# Fitting a minibinder to ribosomal protein uL22

How does a small helical protein grip a surface where acidic side chains, aromatic rings and exposed backbone lie side by side? Charges need partners, rings need cover, and backbone hydrogen bonds need precise geometry. That is the problem at this site on bacterial large ribosomal subunit protein uL22. Nothing here is measured in a lab: structures and outcomes alike are computed predictions.

Target: MEAKAVAKHVRISARKARLVANEVRGYGYQEAMDILKFTNKKASDMIIDLLNSAVSNAIQVNENVNPQDLFISKIYVDDGPIMKRYRPRARGRASRIRKRLSHITLVLSDKAKETEGK

Starting binder, 93 residues: PSMEEKVELLMRLIRRLGAAANKDEAEVRRIIEQLRELIGQMPLAQGQRISLRKRLTRFAEGDADERAKIIALLTPTAQRIKEQDEERRRRAQ

Predicted complex (target, then binder):
Amino acid sequence: MEAKAVAKHVRISARKARLVANEVRGYGYQEAMDILKFTNKKASDMIIDLLNSAVSNAIQVNENVNPQDLFISKIYVDDGPIMKRYRPRARGRASRIRKRLSHITLVLSDKAKETEGK
Amino acid sequence: PSMEEKVELLMRLIRRLGAAANKDEAEVRRIIEQLRELIGQMPLAQGQRISLRKRLTRFAEGDADERAKIIALLTPTAQRIKEQDEERRRRAQ
Repeated sequence: MEAKAVAKHVRISARKARLVANEVRGYGYQEAMDILKFTNKKASDMIIDLLNSAVSNAIQVNENVNPQDLFISKIYVDDGPIMKRYRPRARGRASRIRKRLSHITLVLSDKAKETEGK
Repeated sequence: PSMEEKVELLMRLIRRLGAAANKDEAEVRRIIEQLRELIGQMPLAQGQRISLRKRLTRFAEGDADERAKIIALLTPTAQRIKEQDEERRRRAQ
């Protein structure tokens, strides 16, 4: 089975989000949670929320699923839209700050091939 | 060996791995081999087994900073395995 969660318009650059996403890809649910809690970055908190949503979705689909058997089979980050911001200046001029948003997708699975033959 | 003995060995090997890291690479290699064998003998949940194996591979390939992070992450995983074993024994009573 697979369970998916998506966070759209997350206020972090795709590059920063991918650094954290790459650290958790392929880990079991609880072990990935440990990584995220130790990382203590903005993207870590966002991915924690996403991971919890994906687990909740898995349980909704199949209440008999054991979360300890779930692992992150996919996690990827797409570029989102640019959000403009204005920053007042002492001389009465405003300056613009551009901030790109991101979309983060996470998939949990209970089908693993890495333990075959052992 | 009982599951309790395997959990104790797991915890000892993790401590020895941390102590040997970046100091005695032959000992590091021996400990990693012992850990892989032990993990294969334990009735672990799929996510735990995958994660432990992935962490051992990253430890072997990692620098000192990566190794320190992995040791810190192995500790809560080992503690959860211990607690799961203790709970199973309580329910069997």

The binder approaches mainly with helices 3 and 4. Each candidate carries one swap and is compared with the parent sequence, the best design so far.

## P76R

Binder P76, in helix 4, grazes target D34. Does P76R make the binder stickier? No, it is predicted to be less sticky. Arginine lies against target D34 and F38 without forming a salt bridge, so its charge may go unrewarded.

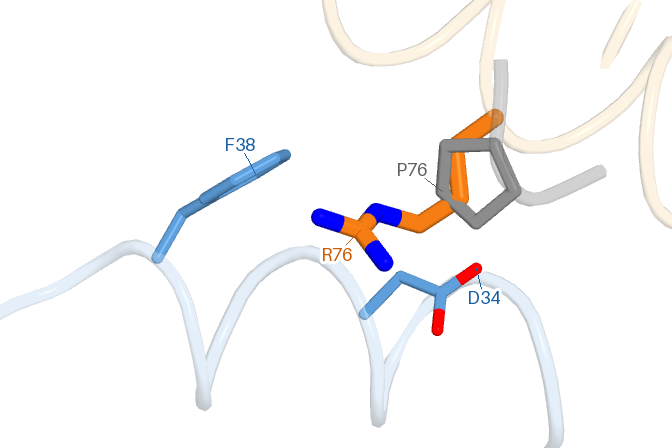
P76R beside target D34 and F38, with the old side chain gray, the new one orange and target residues blue. Only one of the repeated predictions is pictured each time, with dashes for its possible hydrogen bonds; the text counts only contacts that most of the models share.

## R53A

Binder R53, in helix 3, only brushes target K118. Does R53A favour binding or disfavour it? The prediction strongly disfavours it. No reliable pose emerges, and so faint a contact does not explain why.

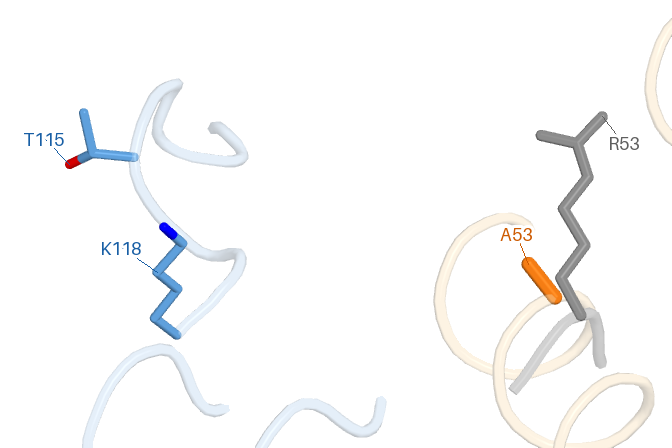
R53A near target T115 and K118.

## Q46N

Binder Q46, in helix 3, rests on target D69 and hydrogen-bonds with D69 and the backbone of D110. Is Q46N a gain, a loss or a wash? A large predicted loss. The complex becomes uncertain, perhaps because asparagine, one carbon shorter, cannot reach the target's backbone.

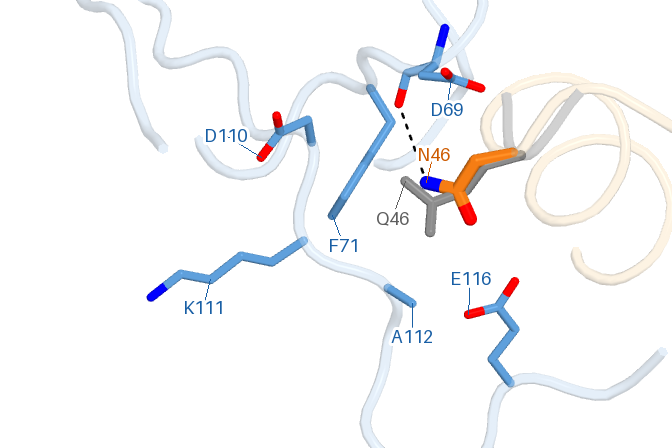
Q46N among target D69, F71 and D110.

## R53I

Back at binder R53, with its light touch on target K118, does R53I add stickiness? No, the model makes it far less sticky. As with alanine, there is no dependable pose. Arginine's charge or reach may matter in a way the contacts do not show.

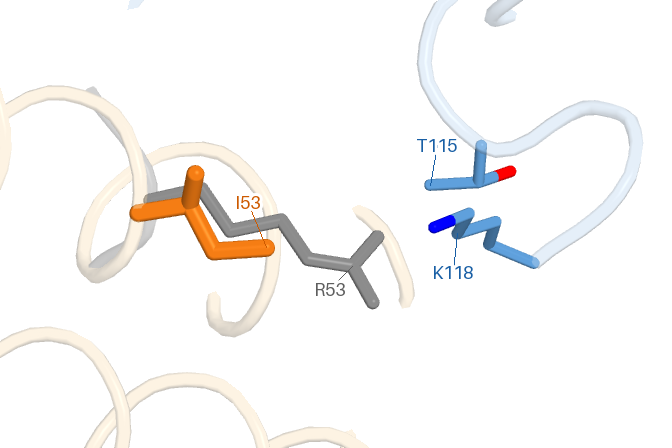
R53I, laid onto the parent's pose, near target T115 and K118.

## L73Y

Binder L73, in helix 4, nestles against target D34, I35 and F38. Does L73Y favour binding? It is expected to disfavour it heavily. The binder finds no convincing placement, plausibly because tyrosine's ring crowds a space that fits leucine.

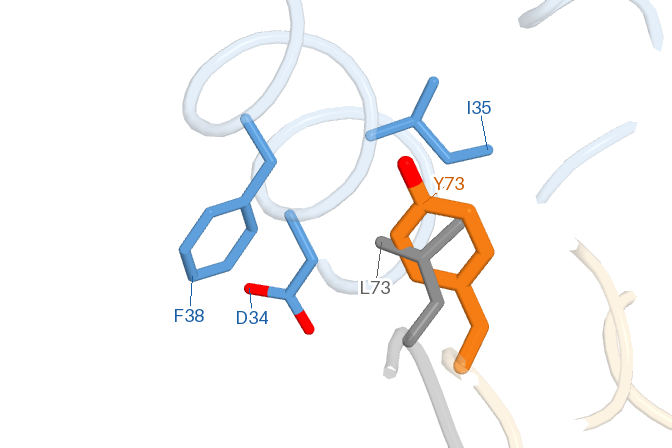
L73Y against target D34, I35 and F38.

## L74M

Next door, binder L74 has no lasting contact with the target. Quick check on L74M: gain, loss or wash? A predicted gain, and it joins the parent sequence. Methionine also stays clear of the target, but binder T77 now meets target E31. The effect may be indirect, through how helix 4 settles.

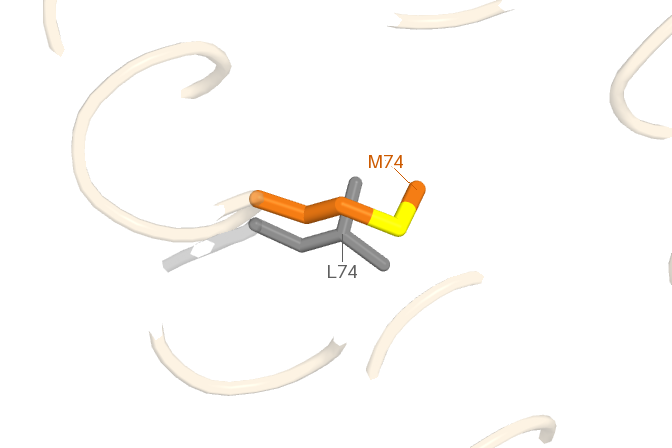
L74M, with no target residue close enough to draw.

## K69M

Binder K69, in helix 4, skims target F38. Does K69M make a stickier binder? Yes, by prediction, and the parent sequence keeps it. Methionine touches F38 just as lightly, so the contacts leave the improvement unexplained.

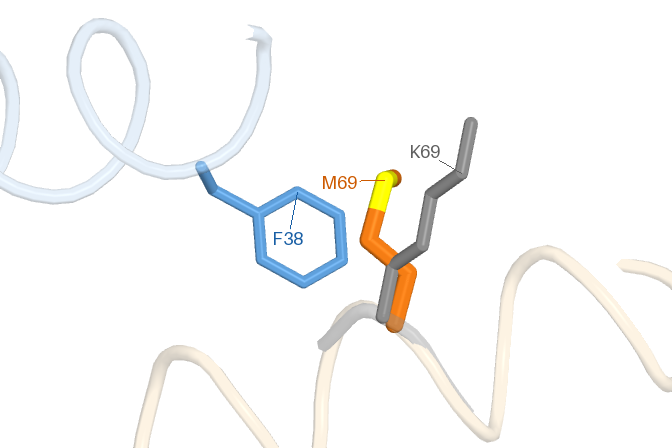
K69M beside target F38.

## R58Y

Binder R58, in helix 3, forms a salt bridge with target E23 and a hydrogen bond to Y27. Is R58Y favourable or unfavourable? Very unfavourable for predicted binding. The pose is no longer trustworthy, probably because a neutral ring cannot replace the charge pair.

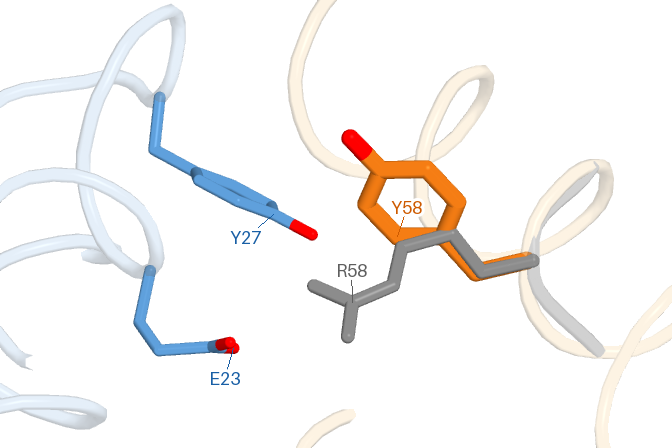
R58Y, overlaid on the parent's pose, by target E23 and Y27.

## M69R

Binder M69 sits at the fringe of target F38. Is M69R a gain, a loss or a wash? A computed loss. Arginine forms a salt bridge with target E23, yet an exposed charge pair need not repay the water it displaces.

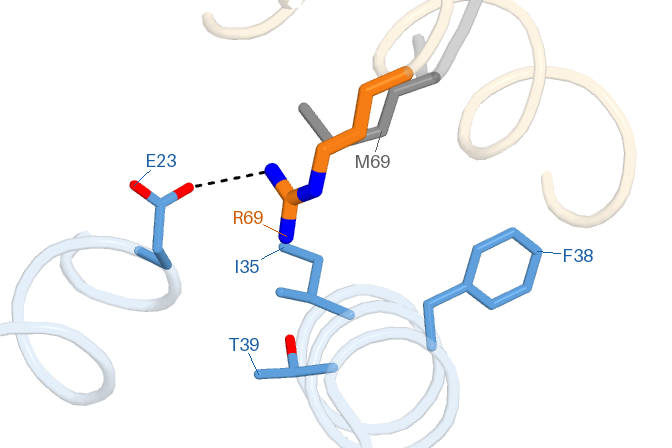
M69R near target E23 and F38.

## G47N

Binder G47, in helix 3, hydrogen-bonds backbone to backbone with target Q68. Is the binder stickier with G47N? No, far less sticky in the model. No firm pose remains, which suggests that this close approach leaves little room for a side chain.

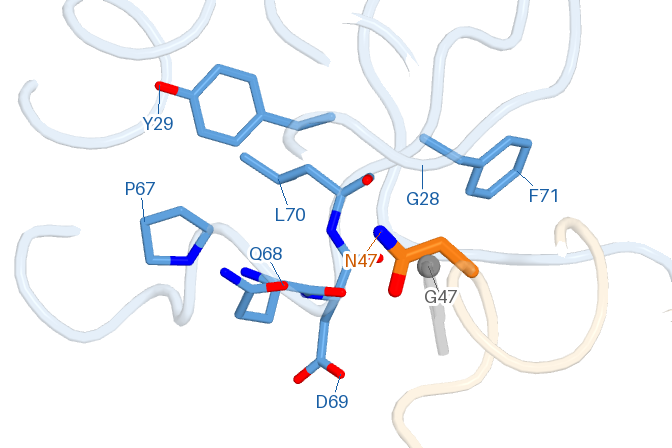
G47N, placed on the parent's pose, near target Q68, D69 and L70.

## R55F

Binder R55, in helix 3, leans on target Y27 and E31 and hydrogen-bonds to the E31 backbone. Does R55F favour binding or disfavour it? The prediction strongly favours it, and this candidate becomes the parent sequence.

Phenylalanine keeps the packing on Y27 and E31 and extends it to target I35. Elsewhere, binder S51 gains a hydrogen bond to target E31, and binder Q84 gains one to target Q68. A flat nonpolar ring probably covers the Y27 and I35 patch better than a flexible, charged chain does.

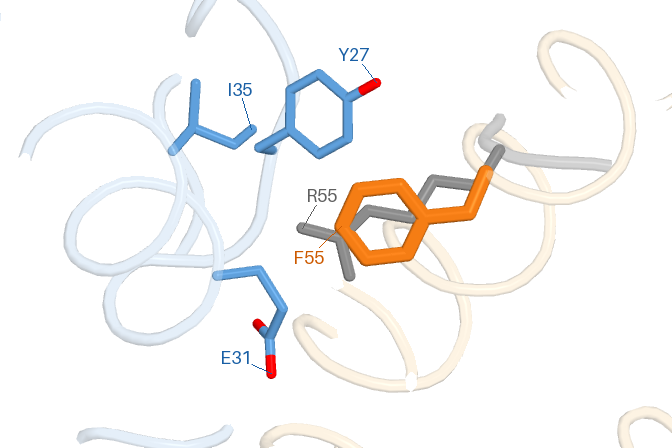
R55F against target Y27, E31 and I35.

## Q48Y

Binder Q48, in helix 3, lightly touches target E31 and Q68. Gain, loss or wash for Q48Y? A predicted wash, so glutamine stays. Tyrosine presses on both and hydrogen-bonds to target Q30, but binder Q84 loses its bond to Q68. These changes may cancel.

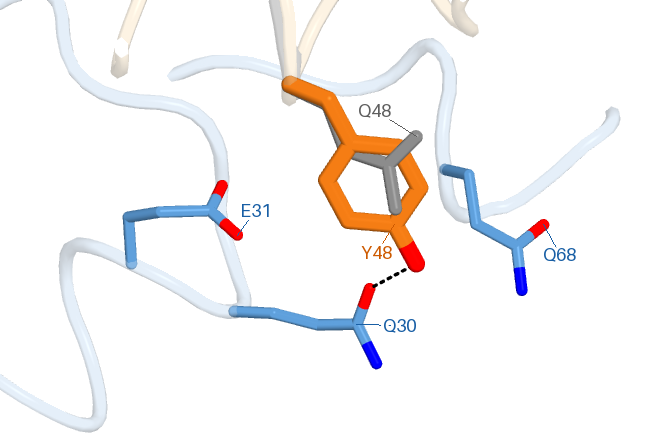
Q48Y near target Q30, E31 and Q68.

## S51P

Binder S51, in helix 3, sits against target E31 and hydrogen-bonds to it and to the G28 backbone. Does S51P make the binder stickier? No, it is predicted to be much less sticky. The docking becomes unreliable: proline lacks serine's hydroxyl and may also bend the helix.

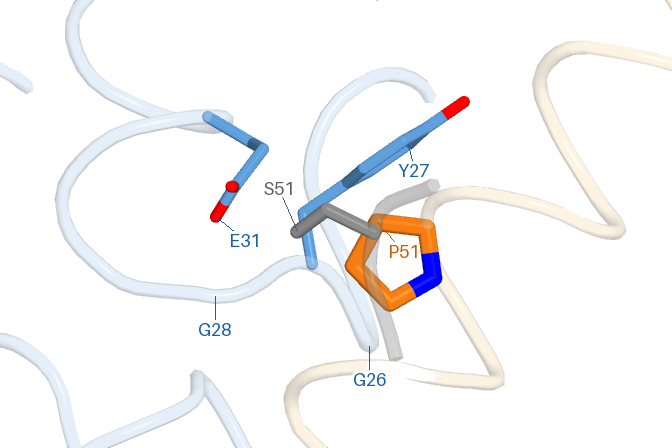
S51P beside target G28 and E31.

## M69Y

In the current parent sequence, binder M69 rests on target F38. Does M69Y favour binding or disfavour it? Neither, it seems from the prediction, so methionine stays. Tyrosine also rests on F38, while binder F55 loses touch with target I35. A ring apparently offers no net advantage.

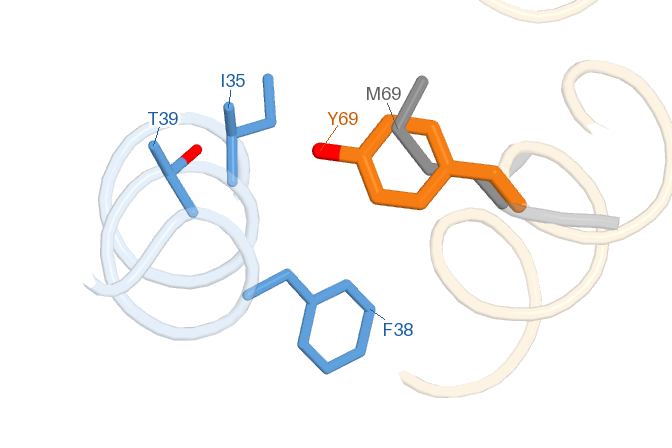
M69Y near target I35 and F38.

## M69R

With binder F55 now present and M69 against target F38, is M69R a gain, a loss or a wash? This time a computed wash, and it is not kept. Arginine lies along F38, with no bridge to E23. The same swap fared worse earlier, so its effect seems to depend on the surrounding interface.

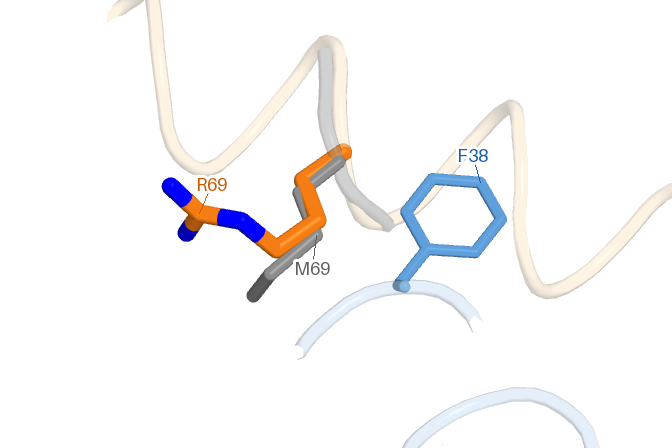
M69R beside target F38.

## A72P

Binder A72, in helix 4, just reaches target F38. Does A72P add stickiness? No, the model finds it about equally sticky, and alanine stays. Proline makes no persistent target contact, suggesting that the original touch contributes little.

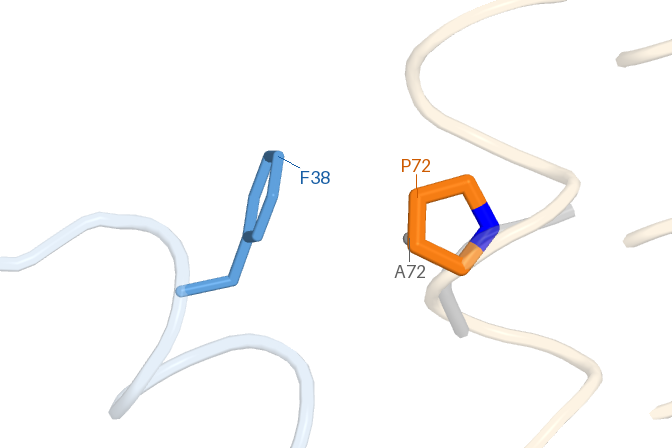
A72P near target F38.

## A45S

Binder A45, in the loop before helix 3, lies against target Q68. Does A45S help or hinder binding? Neither, as predicted, so it is left out. Serine keeps that contact and hydrogen-bonds to the Q68 backbone. Binder S51 now touches target Y27, but binder L73 leaves target D34, perhaps an even trade.

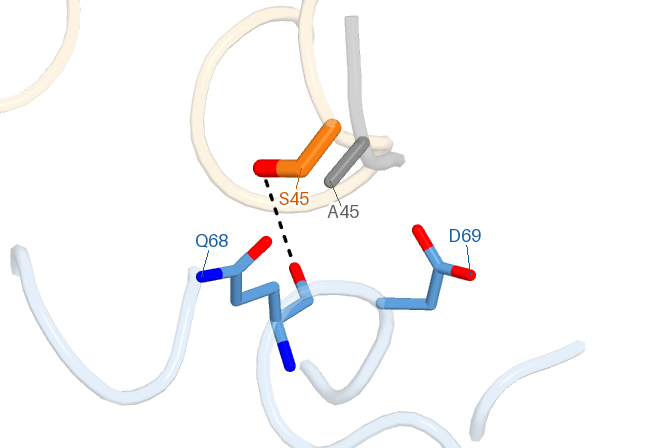
A45S by target Q68 and D69.

## R58E

Binder R58 still pairs with target E23 and hydrogen-bonds to Y27. Is R58E a gain, a loss or a wash? A large predicted loss, with no credible pose. Glutamate would face a like charge, and since neutral tyrosine also fares badly, the arginine's own interactions probably matter.

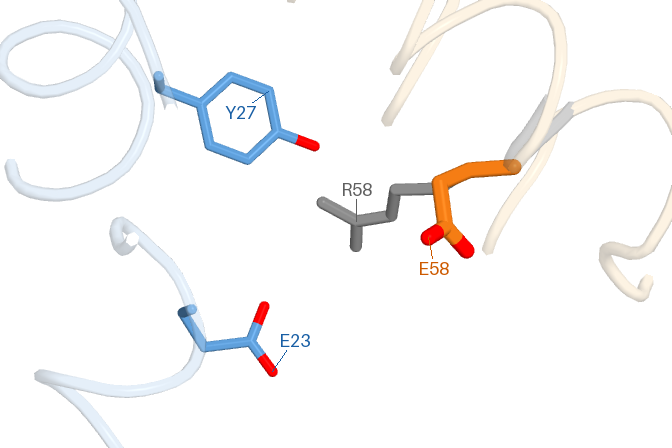
R58E, superposed on the parent's pose, by target E23 and Y27.

## I50L

Binder I50, in helix 3, sits on target F71. Is the binder stickier with I50L? No, about equally sticky by prediction, so isoleucine stays. Leucine also covers F71, though binder Q46 loses a hydrogen bond to the target's D69 backbone. Either nonpolar shape appears to serve.

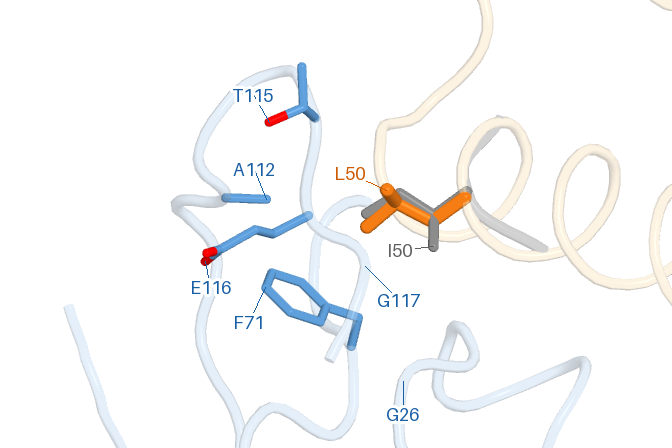
I50L near target G26, F71 and A112.

## The resulting design

The best design carries L74M, K69M and R55F. It is predicted to bind far better than the starting binder, with a confidently modelled interface.

Final binder: PSMEEKVELLMRLIRRLGAAANKDEAEVRRIIEQLRELIGQMPLAQGQRISLRKFLTRFAEGDADERAMIIALMTPTAQRIKEQDEERRRRAQ

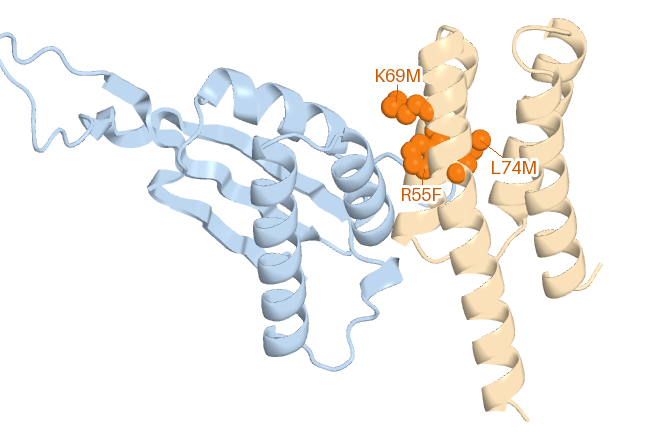
The final complex, with the target pale blue, the binder pale orange and side chains that differ from the start as orange spheres.

## What does this target want?

The predictions favour nonpolar cover within a set of precise polar contacts. On binder helix 3, that means phenylalanine at 55 over target Y27 and I35, and isoleucine or leucine at 50 on target F71. Around these, they favour glutamine at 46 to reach the target's backbone, glycine at 47 beside target Q68, serine at 51 for target G28 and E31, and arginine at 58 for target E23. Binder R53 is also worth keeping, for reasons the contacts do not reveal.

On binder helix 4, they favour leucine at 73 against target D34 and I35, and methionine at 74, away from the interface. Methionine at 69 suits target F38, although tyrosine and arginine do about as well once F55 is present. Binder R80 bridges to target E31 and D34, but no swap tests it.

The predictions argue against shortening binder Q46, adding bulk at 47 or 73, putting proline at 51 or arginine at 76, and giving up R53 or R58. An extra hydrogen bond at the rim, as at binder positions 45 and 48, brings no clear predicted benefit, so judge each swap by its effect on the whole interface.